Engineer: The binder covers a patch of acidic and hydrophobic side chains where helices, strands and loops meet on a bacterial DUF2442 domain-containing protein. It is a nanobody, numbered sequentially along its chain.

Target: MIPRIKSVKPLEKYMLHVTFDDGRDCLYDVGEDIENIKGYEDLKIIHGLFEQVQLDESRTCVFWNDFIDLPSDAIYEYGKGKAESYE

Starting binder: QVQLQESGGGLVQAGGSLRLSCAASGRPFRFYQMGWFRKAPGKEREFVAAIESSGGSTYYADSVKGRFAFSRDNAKNTVYLQMNSLKPEDTAVYYCVARYGSRSRITSESPYLYWGQGTQVTVSS

Structure prediction before any mutation:
Amino acid sequence: MIPRIKSVKPLEKYMLHVTFDDGRDCLYDVGEDIENIKGYEDLKIIHGLFEQVQLDESRTCVFWNDFIDLPSDAIYEYGKGKAESYE
Amino acid sequence: QVQLQESGGGLVQAGGSLRLSCAASGRPFRFYQMGWFRKAPGKEREFVAAIESSGGSTYYADSVKGRFAFSRDNAKNTVYLQMNSLKPEDTAVYYCVARYGSRSRITSESPYLYWGQGTQVTVSS
């Protein structure tokens, strides 16, 4: 079952704060993806792109453009602990 | 990074069958959408088939529907394109392609940034 994202918020240093319908709350390091996935370097190179992250209609991925999206199950599996500060 | 290696191309008579394989190495295969594009002489590169990263849903160009079957084996990091009822117009170099992500079916080539070297399929009349 693909976990559904409740909210996504861009943070500093290419981090995402992601919450899920099941109550999981995590920080995800997109900086590692920028280093390891072809095409993701644009998140660093193109001014303002990283902050424009959007949740898709099905809430099963986040995306920045037609080339760069990040599946919810990857975030769920590789995200780390709850955020210390809540918004 | 993902590296892609195609195999299974060759010469076959019209009406025959071939199975193409594409082995992927590197990052976790299950998060990649995979596809096949082909380039025939004198034609633009065209979409053939795609398979989603989750659920394994497949999509085909109209010209190959019912004749080609695309499948993936995540345990072996490999995808297969079964090509049946081959026609001379199927003659082309076939490229295995990949992109990271799970967004909707992608049939244009631009989002696929990982490309294999290509394998030649020749269908004689």

Analyst: Every structure and binding verdict here comes from computation rather than experiment. Each variant is compared with the template, the best design so far.

Engineer: Take Y100I/S102Y/L113M in CDR3. Y100 rests against target I37, Y40, L70 and P71; S102 meets target P71 and hydrogen-bonds through its backbone to D69; L113 touches target K38. Summarise the binding consequence.

Analyst: Reduced binding is predicted. No reliable pose emerges. Losing the aromatic ring at 100 may matter, but the changes cannot be separated.

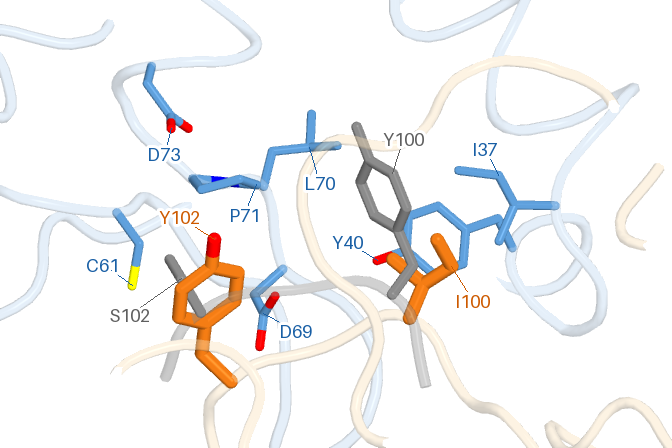
Y100I and S102Y near target I37, Y40, D69 and P71, with old side chains gray, new ones orange and target residues blue. Dashes in these pictures mark polar contacts in a single prediction; the text goes by what most predictions agree on, which may be fewer bonds.

Engineer: Y114, in CDR3, lies against target K38 and hydrogen-bonds to its backbone. How does Y114F affect recognition?

Analyst: Predicted recognition suffers, and the pose is uncertain. Phenylalanine lacks the hydroxyl, so a polar group may be useful beside this lysine.

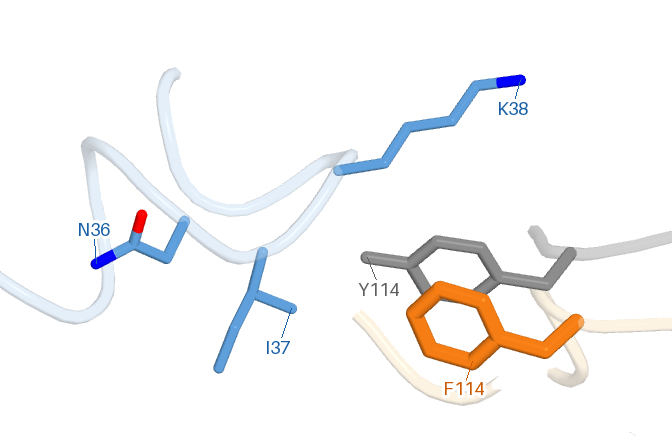
Y114F near target N36, I37 and K38.

Engineer: S102P alters the serine whose backbone bonds to target D69. Beneficial, detrimental or neutral?

Analyst: Strongly detrimental in the prediction, with no dependable pose. Proline has no backbone NH and restricts the loop's shape, either of which could disrupt that bond.

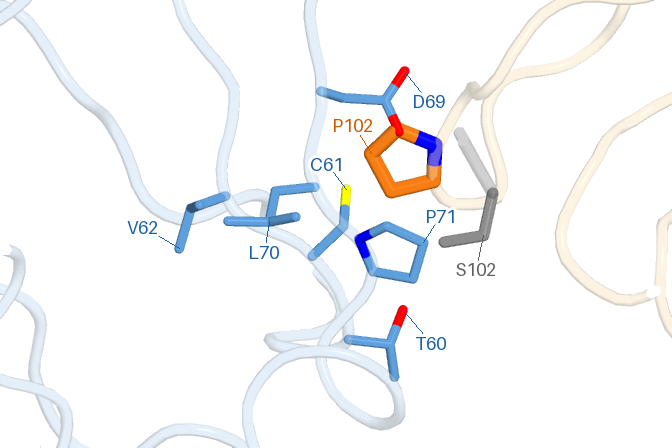
S102P laid onto the earlier design's pose, near target C61, D69 and P71.

Engineer: In CDR1, R27 pairs with target D33 and touches N36 and I37, while F31 sits on target D73, A74 and Y78. Is weaker binding predicted for R27K/F31L/Y100H?

Analyst: Yes, much weaker binding is predicted, and the binder cannot be placed reliably. Smaller side chains at 31 and 100 may cover their hydrophobic patches poorly, though no change is isolated.

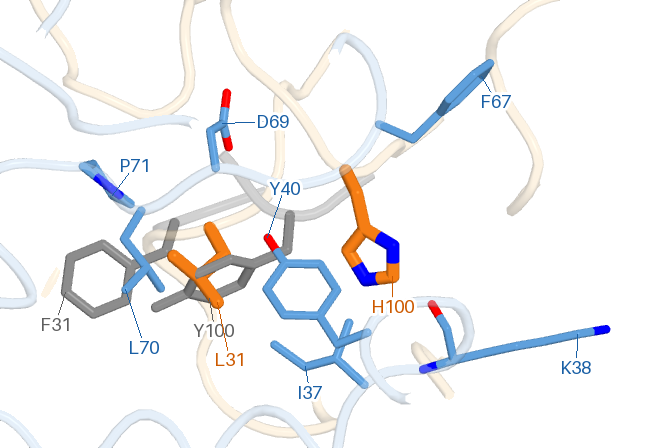
Y100H and F31L near target I37, Y40, L70 and P71.

Engineer: S102K replaces the serine beside target D69 and P71. Is my colleague right that it is predicted to bind more poorly?

Analyst: No, it is predicted to bind more strongly, and becomes the template. K102 keeps the backbone bond and the P71 contact while reaching target T60 and C61. Its length probably adds packing, and its charge may suit the acidic surroundings.

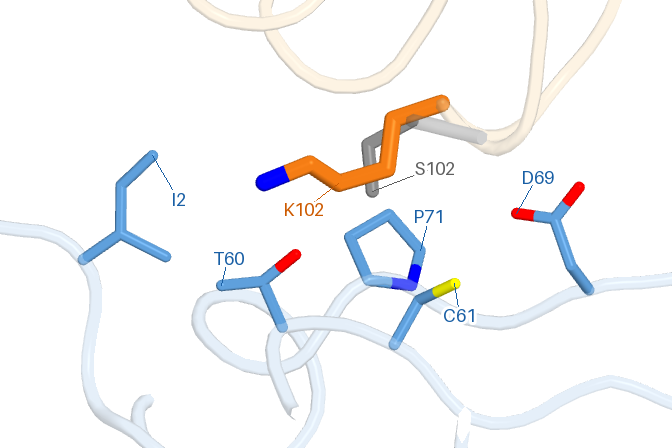
S102K near target T60, C61, D69 and P71.

Engineer: F31 lies on target D73, A74 and Y78, and Y100 on target I37, L70 and P71. What does F31V/Y100E do to binding?

Analyst: Greatly reduced binding is predicted, without a trustworthy pose. Both rings disappear, and glutamate brings charge to a hydrophobic patch near target D69. Either could be costly.

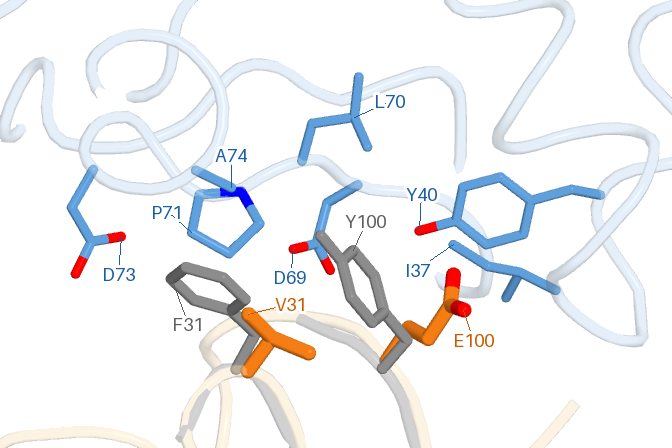
Y100E and F31V laid onto the earlier design's pose, near target I37, L70, P71 and A74.

Engineer: R99, in CDR3, forms a salt bridge with target D69 and bonds to the D66 backbone. How does R99P/Y100F, which also alters the neighbouring tyrosine, affect recognition?

Analyst: Modelled recognition suffers badly, and no clear pose remains. Proline might distort CDR3, but the missing tyrosine hydroxyl could also contribute.

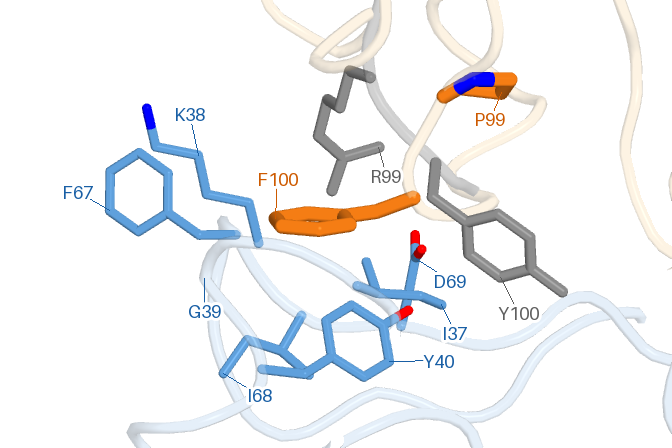
Y100F and R99P near target I37, Y40, F67 and D69.

Engineer: In CDR3, R103 leans on target F63 and D69, and P111 on target F67. Choose a label for R103S/P111D.

Analyst: Predicted to be highly detrimental, with placement unresolved. Serine gives up reach and positive charge, while aspartate adds negative charge against an acidic target. Their shares are unknown.

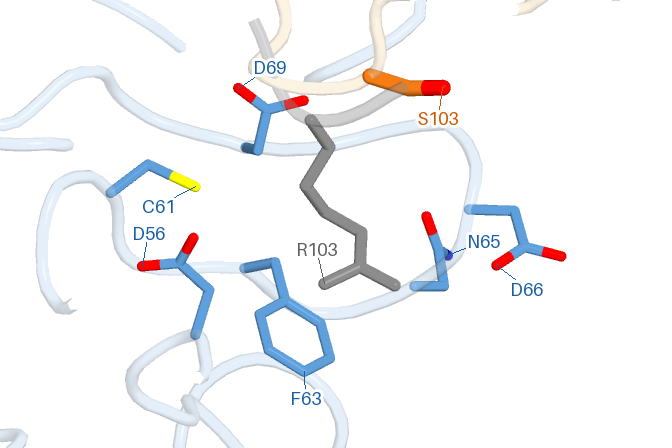
R103S laid onto the earlier design's pose, near target F63, D66 and D69.

Engineer: F31S/K102Y replaces the ring on target A74 and Y78 and the lysine on target T60, C61 and P71. Is weaker binding expected?

Analyst: Yes, far weaker binding is predicted, and no convincing complex forms. Serine probably covers too little surface, and tyrosine may fit poorly where the flexible lysine lies.

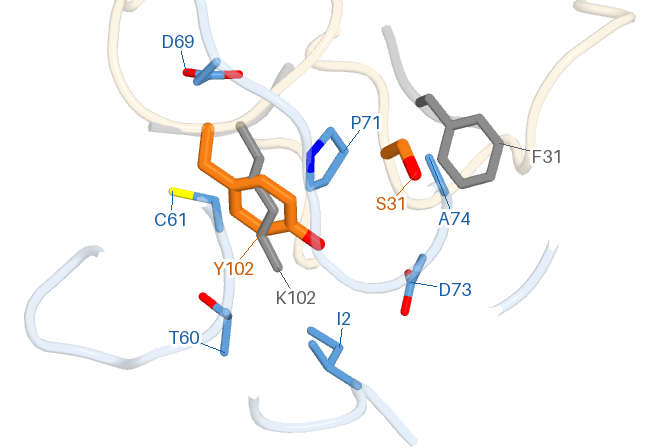
K102Y and F31S near target T60, C61, P71 and A74.

Engineer: R99Y/Y100F changes the arginine paired with target D69 and the tyrosine on target I37, L70 and P71. Is poorer binding predicted, as my colleague thinks?

Analyst: Yes, by a wide margin, and the pose is again uncertain. Y100F is common to both variants at position 99, so it is suspect, but proline and tyrosine at 99 could each be harmful themselves.

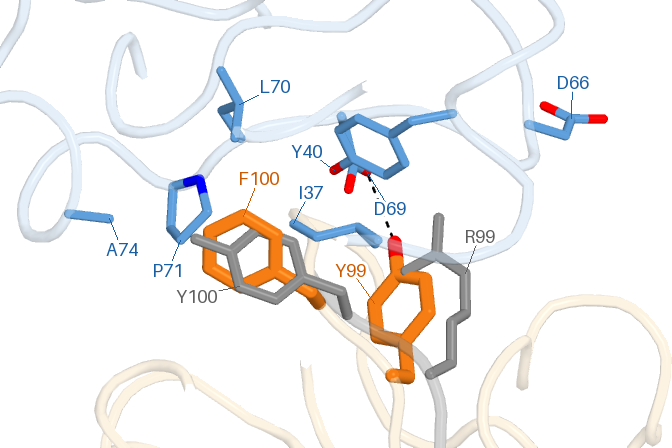
Y100F and R99Y near target I37, Y40, D66 and D69.

Engineer: P28, in CDR1, only grazes target Y78, and S104, in CDR3, has no lasting contact. Summarise the effect of P28S/S104A.

Analyst: Enhanced binding is predicted, making this the template. S28 still grazes Y78, and A104 brushes target D66 and D69. Elsewhere, binder S54 gains a hydrogen bond to target D73, and binder R103 a salt bridge with target D56. The benefit may be indirect, through how the loops settle.

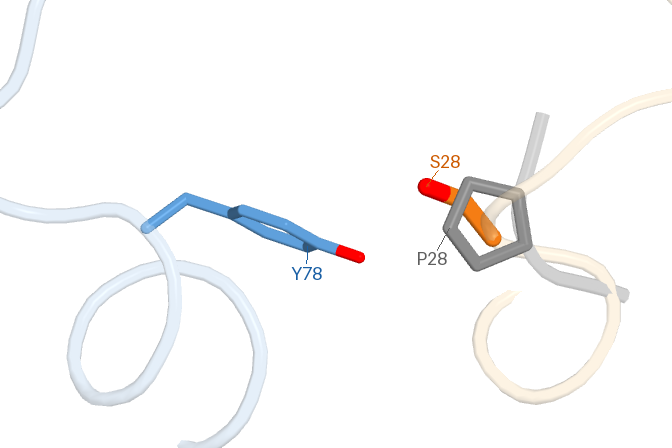
P28S near target Y78.

Engineer: F31 now covers target P71, D73, A74 and Y78. How is recognition with F31V alone?

Analyst: It is predicted to suffer severely, leaving no reliable pose. This isolates position 31: a short, branched side chain apparently cannot replace a broad ring against the target helix.

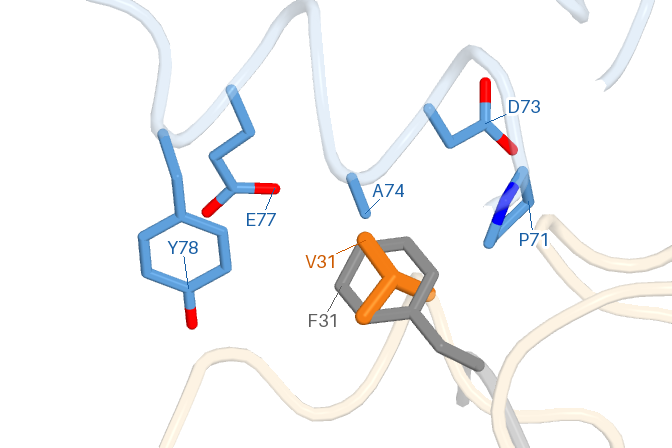
F31V near target P71, D73, A74 and Y78.

Engineer: R99 pairs with target D69, touches F67 and bonds to its backbone. S110, also in CDR3, skims target F67, and Y114 touches and bonds to target K38. Which label fits R99Q/S110N/Y114D?

Analyst: Beneficial, as modelled, so it becomes the template. Q99 gives up the salt bridge and only skims F67, while N110 packs against it. D114 loses the hydrogen bond but stays against K38, whose charge may suit it.

Binder A104 gains a backbone bond to target D66 and contact with F67, and binder Y112 reaches target G39. The binder loses contacts from F31 to Y78, S54 to D73 and P111 to F67. A resettled CDR3 may outweigh those losses.

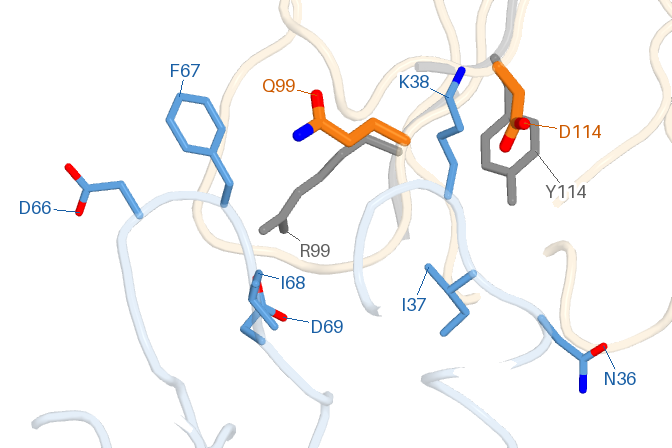
R99Q and Y114D near target K38, F67 and D69.

Engineer: E52, in CDR2, makes no persistent contact. Is weaker binding predicted with E52L?

Analyst: No, comparable binding is predicted, and the template stays. Binder F31 regains target Y78, but L52 itself remains off the interface, which probably explains the tolerance.

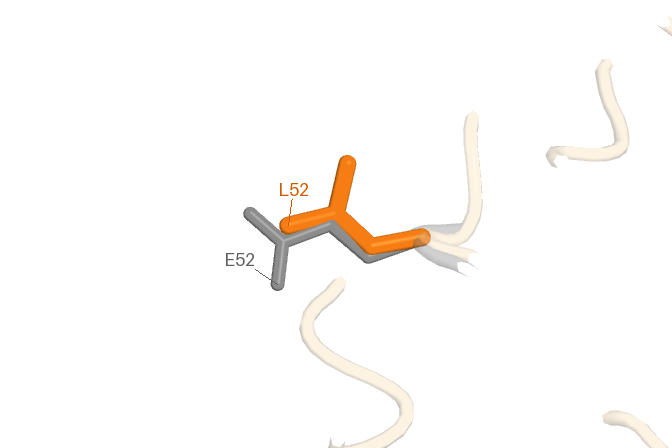
E52L, with no target residue close enough to draw.

Engineer: S108, in CDR3, also lacks a steady contact. Is my colleague right that S108D is expected to bind more poorly?

Analyst: No, predicted binding is comparable, so it is not adopted. D108 stays clear of the target, presumably too distant for its charge to matter.

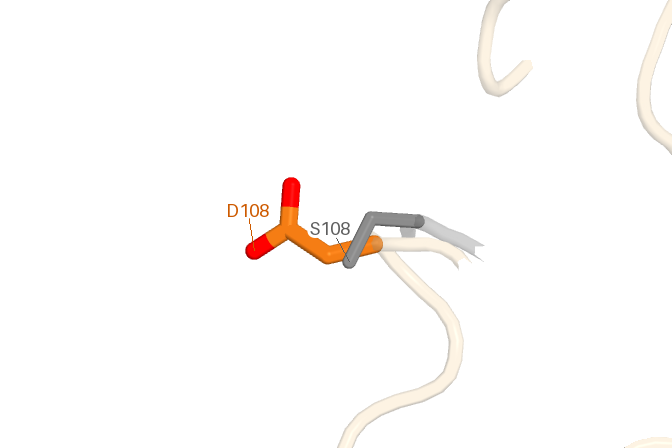
S108D, with no target residue within drawing range.

Engineer: Y32, in CDR1, brushes target N36 and I37. Y112 lies on target G39, F67 and I68 and hydrogen-bonds to D42, and D114 touches target K38. Summarise the consequence of Y32R/Y112F/D114A.

Analyst: Sharply reduced binding is predicted. R32 and A114 hold no steady contact, F112 keeps only G39 and F67, and binder Q1 loses its backbone bond to target N36. Losing the bond to D42 and the contact with K38 plausibly hurts, though neither is isolated.

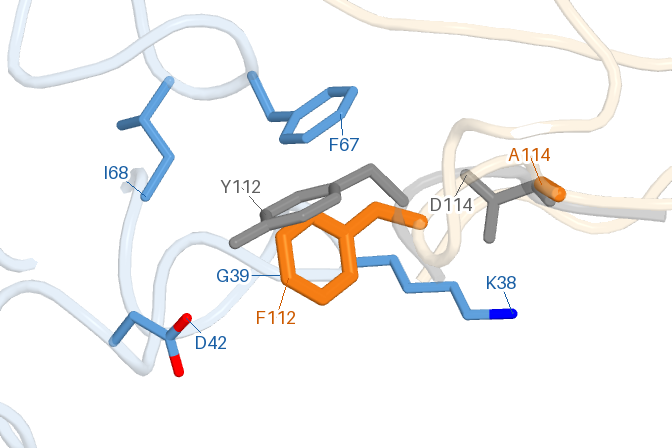
Y112F and D114A near target K38, G39, D42 and F67.

Engineer: N110 sits against target F67. What does reverting it, N110S, do to recognition?

Analyst: Predicted recognition suffers. S110 disengages, and binder Y112 loses target G39, D42 and F67. Binder P111 and L113 pick up target F67 and K38 respectively, without compensating. Asparagine therefore seems both to pack and to hold Y112 in place.

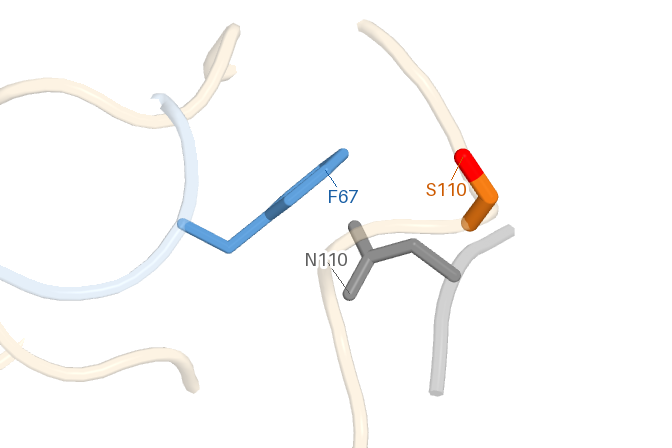
N110S near target F67.

Engineer: T107, in CDR3, has no stable contact. Is T107V beneficial, detrimental or neutral?

Analyst: Neutral in the prediction, leaving the template unchanged. Binder F31 picks up target Y78, but V107, similar in shape to threonine, stays off the target and probably disturbs little.

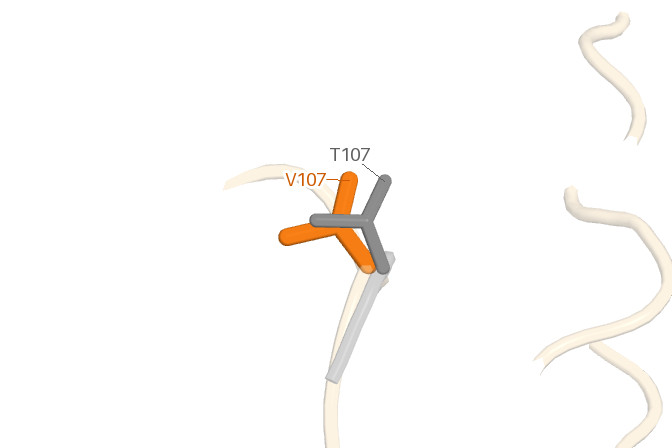
T107V, with no target residue near enough to show.

Engineer: F31 rests on target P71, D73 and A74. Would weaker binding be predicted for F31W?

Analyst: No, similar binding is expected, so phenylalanine stays. W31 extends to target E77 and Y78 and hydrogen-bonds to D73, and binder K102 bonds to the target T60 backbone. The larger ring appears to fit, but the contacts do not explain why it brings no gain.

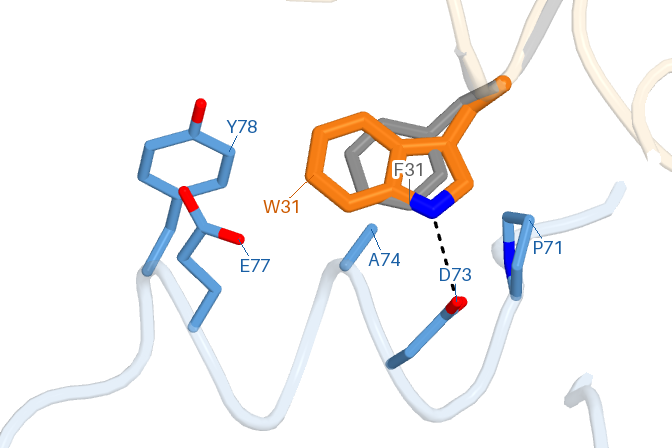
F31W near target P71, D73, A74, E77 and Y78.

Engineer: Which design is best overall?

Analyst: The one carrying P28S/R99Q/S102K/S104A/S110N/Y114D. It is predicted to bind far better than the start, with a confidently modelled interface.

Final binder: QVQLQESGGGLVQAGGSLRLSCAASGRSFRFYQMGWFRKAPGKEREFVAAIESSGGSTYYADSVKGRFAFSRDNAKNTVYLQMNSLKPEDTAVYYCVAQYGKRARITSENPYLDWGQGTQVTVSS

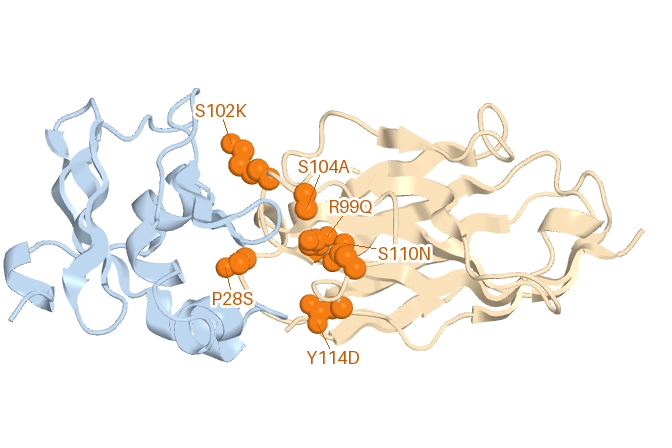
The whole final complex, with the target pale blue, the binder pale orange and side chains that differ from the start as orange spheres.

Engineer: What does this target want from a binder?

Analyst: The predictions favor a large aromatic at binder position 31, against target P71, D73 and A74. They also support keeping Y100 on target I37, Y40, L70 and P71, although it is only ever changed alongside other residues.

At 102 they favor lysine, which reaches target T60 while its backbone bonds to D69. Binder R30 and R103 supply positive charges for target E77 and D66. Around target F67 they favor binder A104, N110 and Y112, the last also bonding to target D42. A polar residue at 114 seems to suit target K38.

The changes to avoid are valine at 31, proline at 102, serine at 110 and, less directly shown on the final template, a nonpolar residue at 114. The salt bridge from binder position 99 appears dispensable, and the substitutions at 52, 107 and 108, away from the target, make little predicted difference.